# A nanobody against a Rhizobacter head-to-tail stopper

Our target is the head-to-tail stopper from an unclassified Rhizobacter, or possibly one domain of it: MLDNIFTRKLAVLYARVGRDAQFTPAGGDAQPVRVLLDEPGSTGLDGMQARAEPTIRMQSADAPNGVHRGDRFTVAGKTWAAREAGVPVLDGTELQVELKAVQT

Our starting nanobody, numbered sequentially along the chain rather than by an antibody scheme, is: QVQLVESGGGLVQPGGSLRLSCAASRSIFGNYQTGWYRQAPGKERESVASHTPSGSLLYADSVKGRFTISRDNAKNTVYLQMNSLKPEDTAVYYCTTYDYSRGERSWGQGTQVTVSS

This is the structural model for those sequences.
Amino acid sequence: MLDNIFTRKLAVLYARVGRDAQFTPAGGDAQPVRVLLDEPGSTGLDGMQARAEPTIRMQSADAPNGVHRGDRFTVAGKTWAAREAGVPVLDGTELQVELKAVQT
Amino acid sequence: QVQLVESGGGLVQPGGSLRLSCAASRSIFGNYQTGWYRQAPGKERESVASHTPSGSLLYADSVKGRFTISRDNAKNTVYLQMNSLKPEDTAVYYCTTYDYSRGERSWGQGTQVTVSS
């Protein structure tokens, strides 16, 4: 009962600022998920356009088996792969996933 | 295996409403994703609405603001309230669940929704 207050606040954050995405574990079915997308910051002072890749956070309950390297996410009109396994954050209530562009 | 049975489909005029129900053979509200997909003639099956284990609700852009997914845990039933129906909503609607513990997706047999004058 008391843990529901924190869970409700987290769900409200995802509802207000999250994005719809598809999560496709390797060898598995695509699953609708809601993610917080952290797009790369601005380029450095040297004027080079860094091709920094995005990160996402998602609620751990929506990936109970975790996220593994190579698992796919489709978000913001583009498909990405998890660079590494998802990292538990916020006391394990969320997974943070670094993304990389899908190679052909 | 979870058995899923849809009901509530039918013929309705544009602008009308329908409520679809999906009864599950056992509890589907723990470690499950539940949702509705639809398939129109000549098109691929597409996600319409989903209810994730964390409580997130996701909707296809084409139905946002018109459709609402909900559930009744005591009845093991998922609902899709469809308002302001349009001819392009005509499709067979499928209830689905994904069981994360078993890695299994289950599908209902579908219910026809036809929106026509």

Every structure and every effect on binding here is a computer prediction, not a laboratory measurement.

## Round 1

We begin with three binder mutations: serine 50 to leucine, tyrosine 98 to tryptophan and tyrosine 100 to phenylalanine. We'd expect binding to be much weaker than that of the working design, our starting nanobody.

Originally, Ser50 in CDR2 rests against the target's Pro32, while both CDR3 tyrosines lean on its Gln31, Tyr100 also making a hydrogen bond there. The variant cannot be placed reliably. Added bulk or the missing hydroxyls could be responsible, and we keep the original.

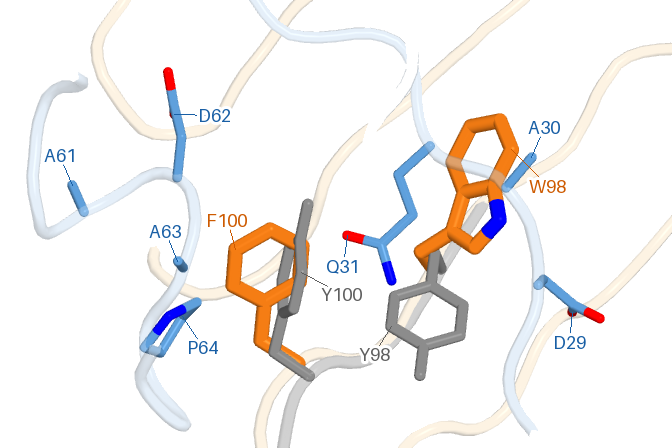
Tyrosine 100 to phenylalanine and tyrosine 98 to tryptophan, laid onto the earlier pose near Gln31 and Pro64, with old side chains gray, new ones orange and the target blue. Throughout, dashed lines are the polar contacts of just the one model drawn; only those that persist from model to model count as bonds in the text.

## Round 2

Next comes threonine 52 to arginine, in CDR2. Versus the working design, it is predicted to bind far worse.

Thr52 hydrogen-bonds to the target's Asp62. Arginine sounds like a natural partner for an aspartate, yet no trustworthy pose emerges. Perhaps the long side chain does not fit. Threonine stays.

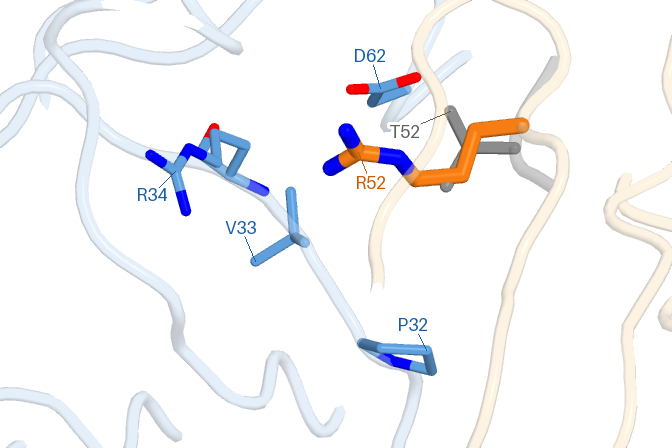
Threonine 52 to arginine, with the target's Arg34 and Asp62.

## Round 3

If we change proline 53 to leucine, the target should find the binder a much looser partner.

Pro53 nestles against the target's helical Ala61 and Asp62, whereas the leucine variant has no dependable placement. Proline is compact and restricts the backbone, so it may hold CDR2 in shape. We retain it.

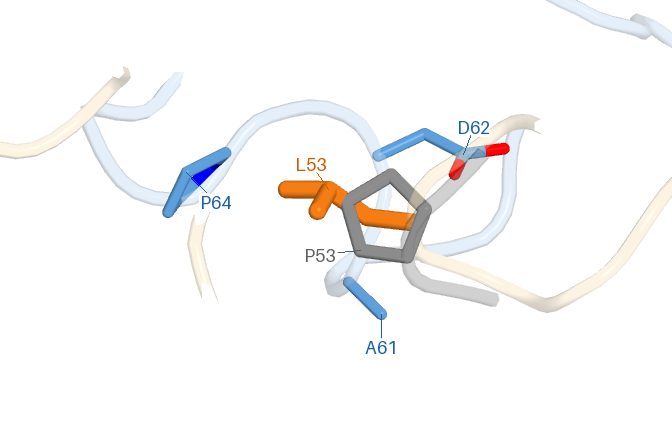
Proline 53 to leucine, beside the target's Ala61, Asp62 and Pro64.

## Round 4

Now take tyrosine 98 to arginine with tyrosine 100 to histidine. Against the working design, the pair likely loses on binding.

Both large rings that lie against the target's Gln31 give way to more polar groups, and the binding geometry becomes uncertain. We cannot separate their effects, and we keep neither.

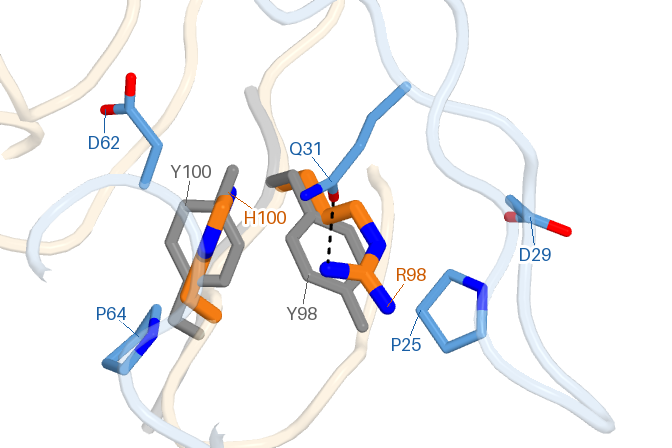
Tyrosine 100 to histidine and tyrosine 98 to arginine, around the target's Asp29, Gln31 and Pro64.

## Round 5

With serine 50 to asparagine, leucine 58 to alanine and tyrosine 98 to threonine, predicted affinity drops sharply.

Leu58, in CDR2, covers the target's Asp20, Pro32 and Val33. Shrinking it and Tyr98 plausibly removes useful contact surface, while asparagine enlarges position 50 beside Pro32. With no reliable pose to inspect, that remains a guess. The working design stands.

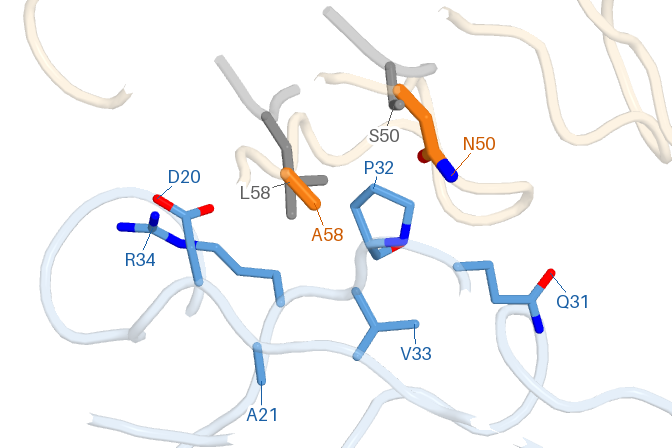
Leucine 58 to alanine and serine 50 to asparagine, facing the target's Asp20, Pro32 and Val33.

## Round 6

Here we have threonine 52 to lysine, leucine 58 to isoleucine and tyrosine 59 to proline. The predicted direction for binding is steeply downward.

Lysine echoes the long, positive side chain of round 2. Tyr59 only grazes the target's Asp20, but proline there could distort the binder's backbone. The variant finds no convincing position, so we set all three aside without singling one out.

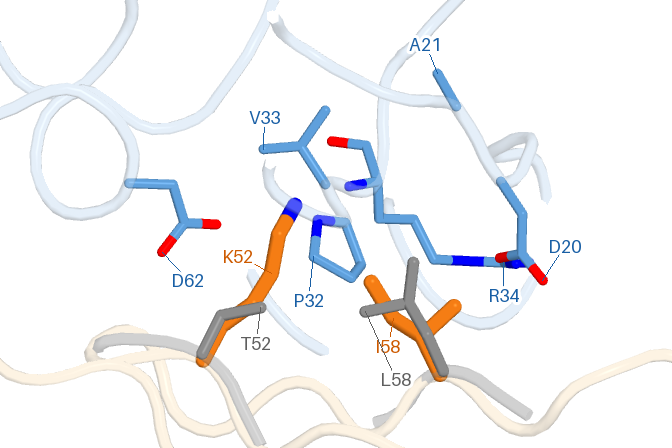
Threonine 52 to lysine and leucine 58 to isoleucine, laid onto the earlier pose near the target's Pro32 and Asp62.

## Round 7

For serine 50 to arginine, serine 56 to glycine and leucine 58 to asparagine, we'd expect far weaker binding than the working design's.

These CDR2 mutations put a bulky charge and a polar amide where the binder meets the target's Pro32. Ser56 only brushes the target's Arg34, Gln59 and Asp62, though glycine might loosen the loop. The complex is too uncertain to interpret, and nothing carries forward.

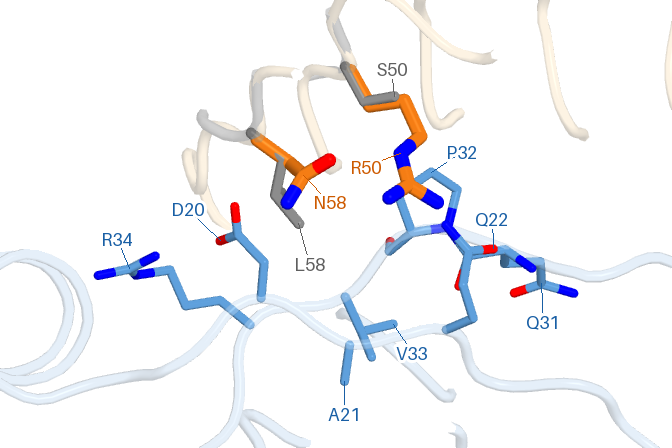
Leucine 58 to asparagine and serine 50 to arginine, laid onto the earlier pose near the target's Asp20 and Pro32.

## Round 8

Consider serine 54 to tyrosine, serine 56 to arginine and tyrosine 100 to leucine. Versus the working design, this combination is modelled to bind much worse.

Ser54 hydrogen-bonds to the target's Gln59 and Asp62, and reaches Asp62 through its backbone too. Large replacements at 54 and 56 may crowd this polar site, while leucine cannot repeat Tyr100's hydrogen bond. No credible pose results, and we discard the set.

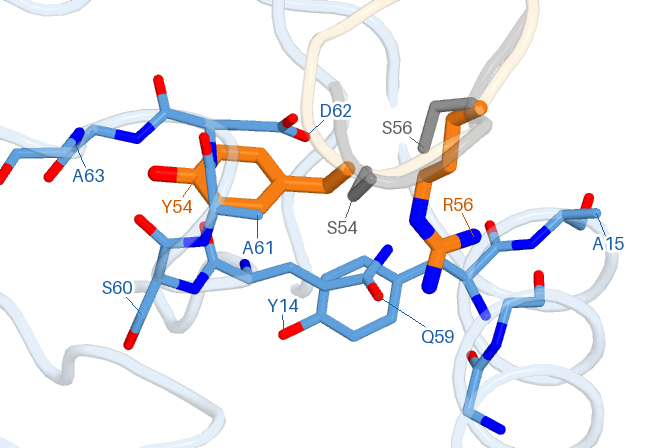
Serine 54 to tyrosine and serine 56 to arginine, laid onto the earlier pose near the target's Tyr14, Gln59 and Asp62.

## Round 9

If we make leucine 58 to asparagine alone, the target is expected to find it a looser partner.

Asn58 still touches the target's Asp20 and Pro32, and gains hydrogen bonds to Asp20 and the Val33 backbone. But the close packing with Val33 goes. Elsewhere, the binder's Thr52 settles against Asp62 and its Pro53 leaves Ala61. The new bonds apparently do not repay the lost hydrophobic contact, so leucine remains.

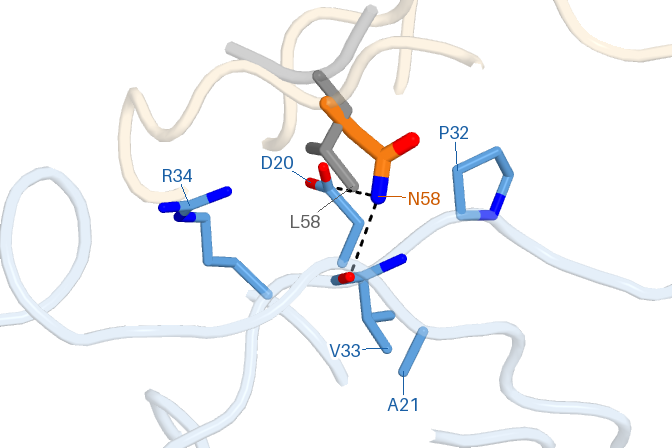
Leucine 58 to asparagine, against the target's Asp20, Pro32 and Val33.

## Round 10

We turn to serine 56 to tyrosine, tyrosine 98 to asparagine and arginine 105 to methionine. Against the working design, they likely lose heavily on binding.

Arg105, in CDR3, forms a salt bridge with the target's Asp29, which neutral methionine cannot do. We also remove the ring beside the target's Gln31 and add one at 56. Any of these might explain why the binder cannot be positioned with confidence. We keep none.

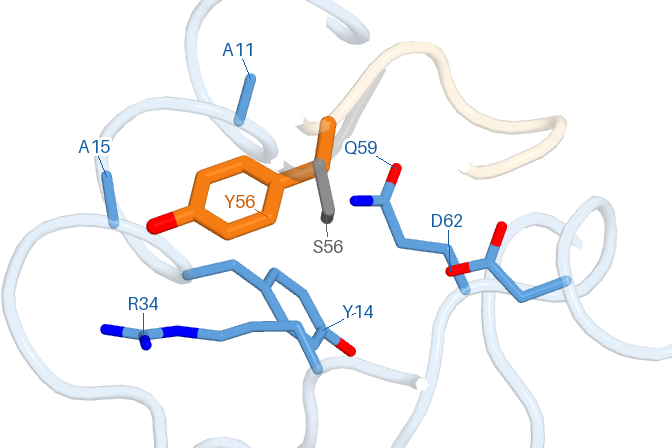
Serine 56 to tyrosine, near the target's Ala11, Tyr14 and Arg34.

## Round 11

With leucine 58 to isoleucine by itself, predicted affinity climbs.

Isoleucine meets the same target residues, Asp20, Pro32 and Val33, while the binder's Gln33 in CDR1 gains a hydrogen bond to the Pro32 backbone. Branching nearer the backbone may seat this hydrophobic side chain better. Notice that round 6 included this mutation, which points to its companions as the trouble there. This becomes the working design.

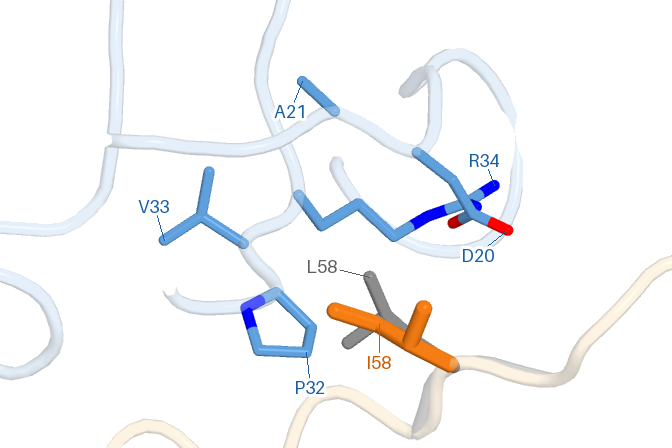
Leucine 58 to isoleucine, over the target's Asp20, Pro32 and Val33.

## Round 12

Next are tyrosine 100 to glycine and glycine 103 to asparagine, both in CDR3. The predicted direction for binding is upward.

Tyr100's contacts with the target's Gln31 and Pro64 disappear. Instead, the backbones of Gly100 and Ser101 hydrogen-bond to the target's Asn65. Asn103 rests on the target's Gly28, where glycine had no lasting contact. Perhaps a flexible Gly100 lets the loop settle differently, though we cannot credit either mutation alone. Both join the working design.

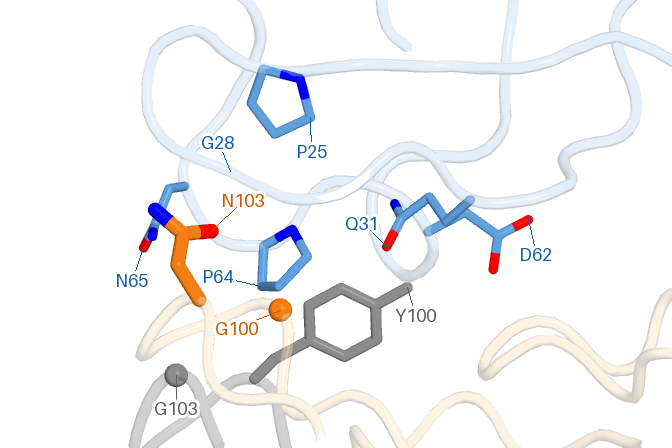
Tyrosine 100 to glycine and glycine 103 to asparagine, with the target's Gly28, Gln31 and Asn65.

## Round 13

For glutamine 33 to asparagine, serine 56 to valine and glutamate 104 to arginine, we'd expect stronger binding than the working design's.

Asn33 preserves the hydrogen bond to the target's Pro32 backbone. Val56 now fits against the target's Ala11 and Arg34, plausibly supplying nonpolar surface that serine lacked. Position 104 makes no persistent contact before or after. The gain belongs to the trio, and comes despite losing the binder's Thr52 bond to Asp62 and its framework Lys64 salt bridge to Asp20. All three carry forward.

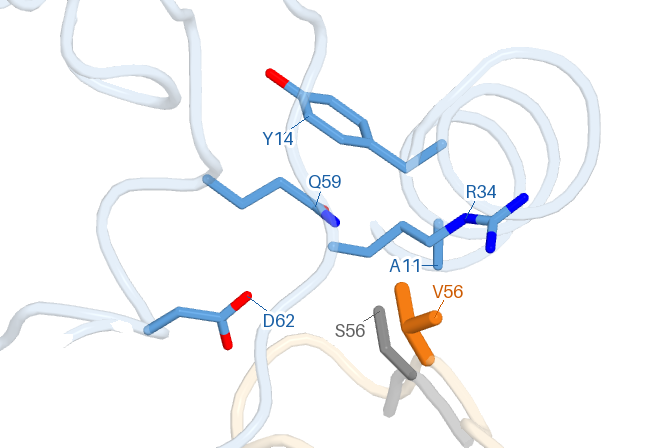
Serine 56 to valine, beside the target's Ala11 and Arg34.

## Round 14

Versus the working design, serine 54 to asparagine is predicted to bind worse.

Asn54 keeps a hydrogen bond to the target's Gln59 and reaches its Thr7, but the bonds to Asp62 vanish. The binder's Pro53, Gly100 and Asn103 also lose contacts, while its Asn33 and Arg105 gain some. Serine's small size seems to let it engage Gln59 and Asp62 together, so we keep it.

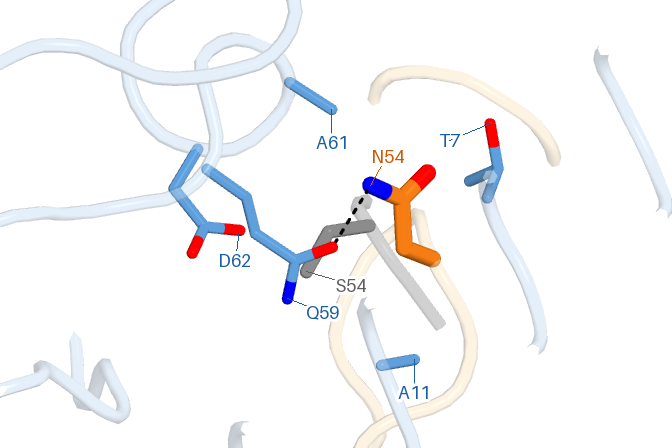
Serine 54 to asparagine, among the target's Thr7, Gln59 and Asp62.

## Round 15

If we change tyrosine 98 to phenylalanine, the target should find the binder a looser partner.

In the working design, Tyr98 hydrogen-bonds to the target's Asp29 backbone. Phenylalanine still lies against Asp29 and Gln31, and adds Pro25, but cannot make that bond. The binder's Asn33 gains a bond to Gln31, yet its Arg105 salt bridge breaks, Ile58 leaves Arg34 and Asn103 leaves Gly28. The hydroxyl probably helps align CDR3, and tyrosine stays.

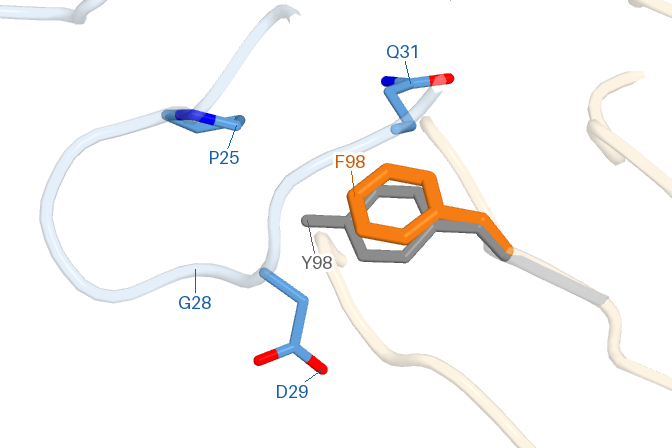
Tyrosine 98 to phenylalanine, near the target's Pro25, Asp29 and Gln31.

## Round 16

Against the working design, serine 50 to lysine likely loses on binding by a wide margin.

Serine sits against the target's Pro32, and with lysine there is no dependable pose. Every replacement tried here is larger, suggesting limited room, although only lysine is tested alone. Serine remains.

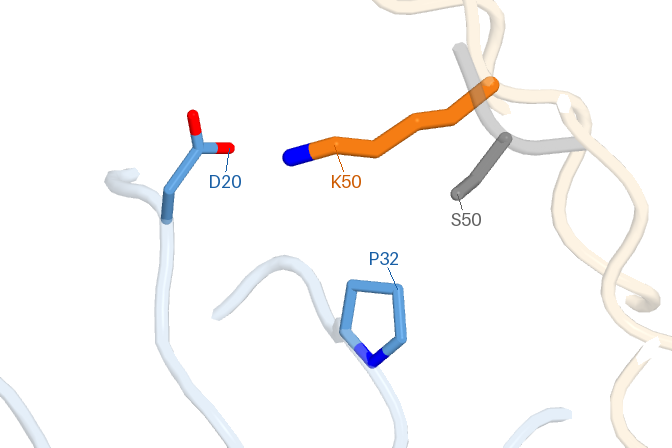
Serine 50 to lysine, with the target's Asp20 and Pro32.

## What this target wants

Our best design comes from round 13 and combines Asn33, Val56, Ile58, Gly100, Asn103 and Arg104. It has a confidently modelled interface and is predicted to bind far better than the starting nanobody.

Its sequence is: QVQLVESGGGLVQPGGSLRLSCAASRSIFGNYNTGWYRQAPGKERESVASHTPSGVLIYADSVKGRFTISRDNAKNTVYLQMNSLKPEDTAVYYCTTYDGSRNRRSWGQGTQVTVSS

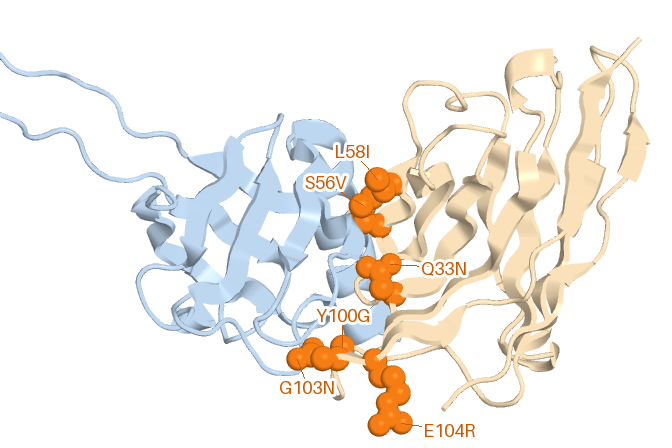
The final complex, with the target pale blue, the binder pale orange and side chains that differ from the start as orange spheres.

In CDR2, the predictions favor compact side chains: Ser50 against the target's Pro32, Pro53 against Asp62, and Ser54 bonding to Gln59 and Asp62. They favor hydrophobic Ile58 across the target's Asp20, Pro32, Val33 and Arg34 and, as part of a combination, Val56 against Ala11. From CDR1, the amides of Asn31 and Asn33 meet the target's Pro64 and Pro32 backbone, respectively.

In CDR3, they favor Tyr98, hydroxyl included, and positively charged Arg105 at the target's Asp29. They also favor the pairing of Gly100, whose backbone reaches the target's Asn65, with Asn103 against its Pro25 and Gly28.

They argue against larger residues at binder positions 50, 53 and 54, long positive side chains at 52, and trading the hydrophobic contact at 58 for hydrogen bonds.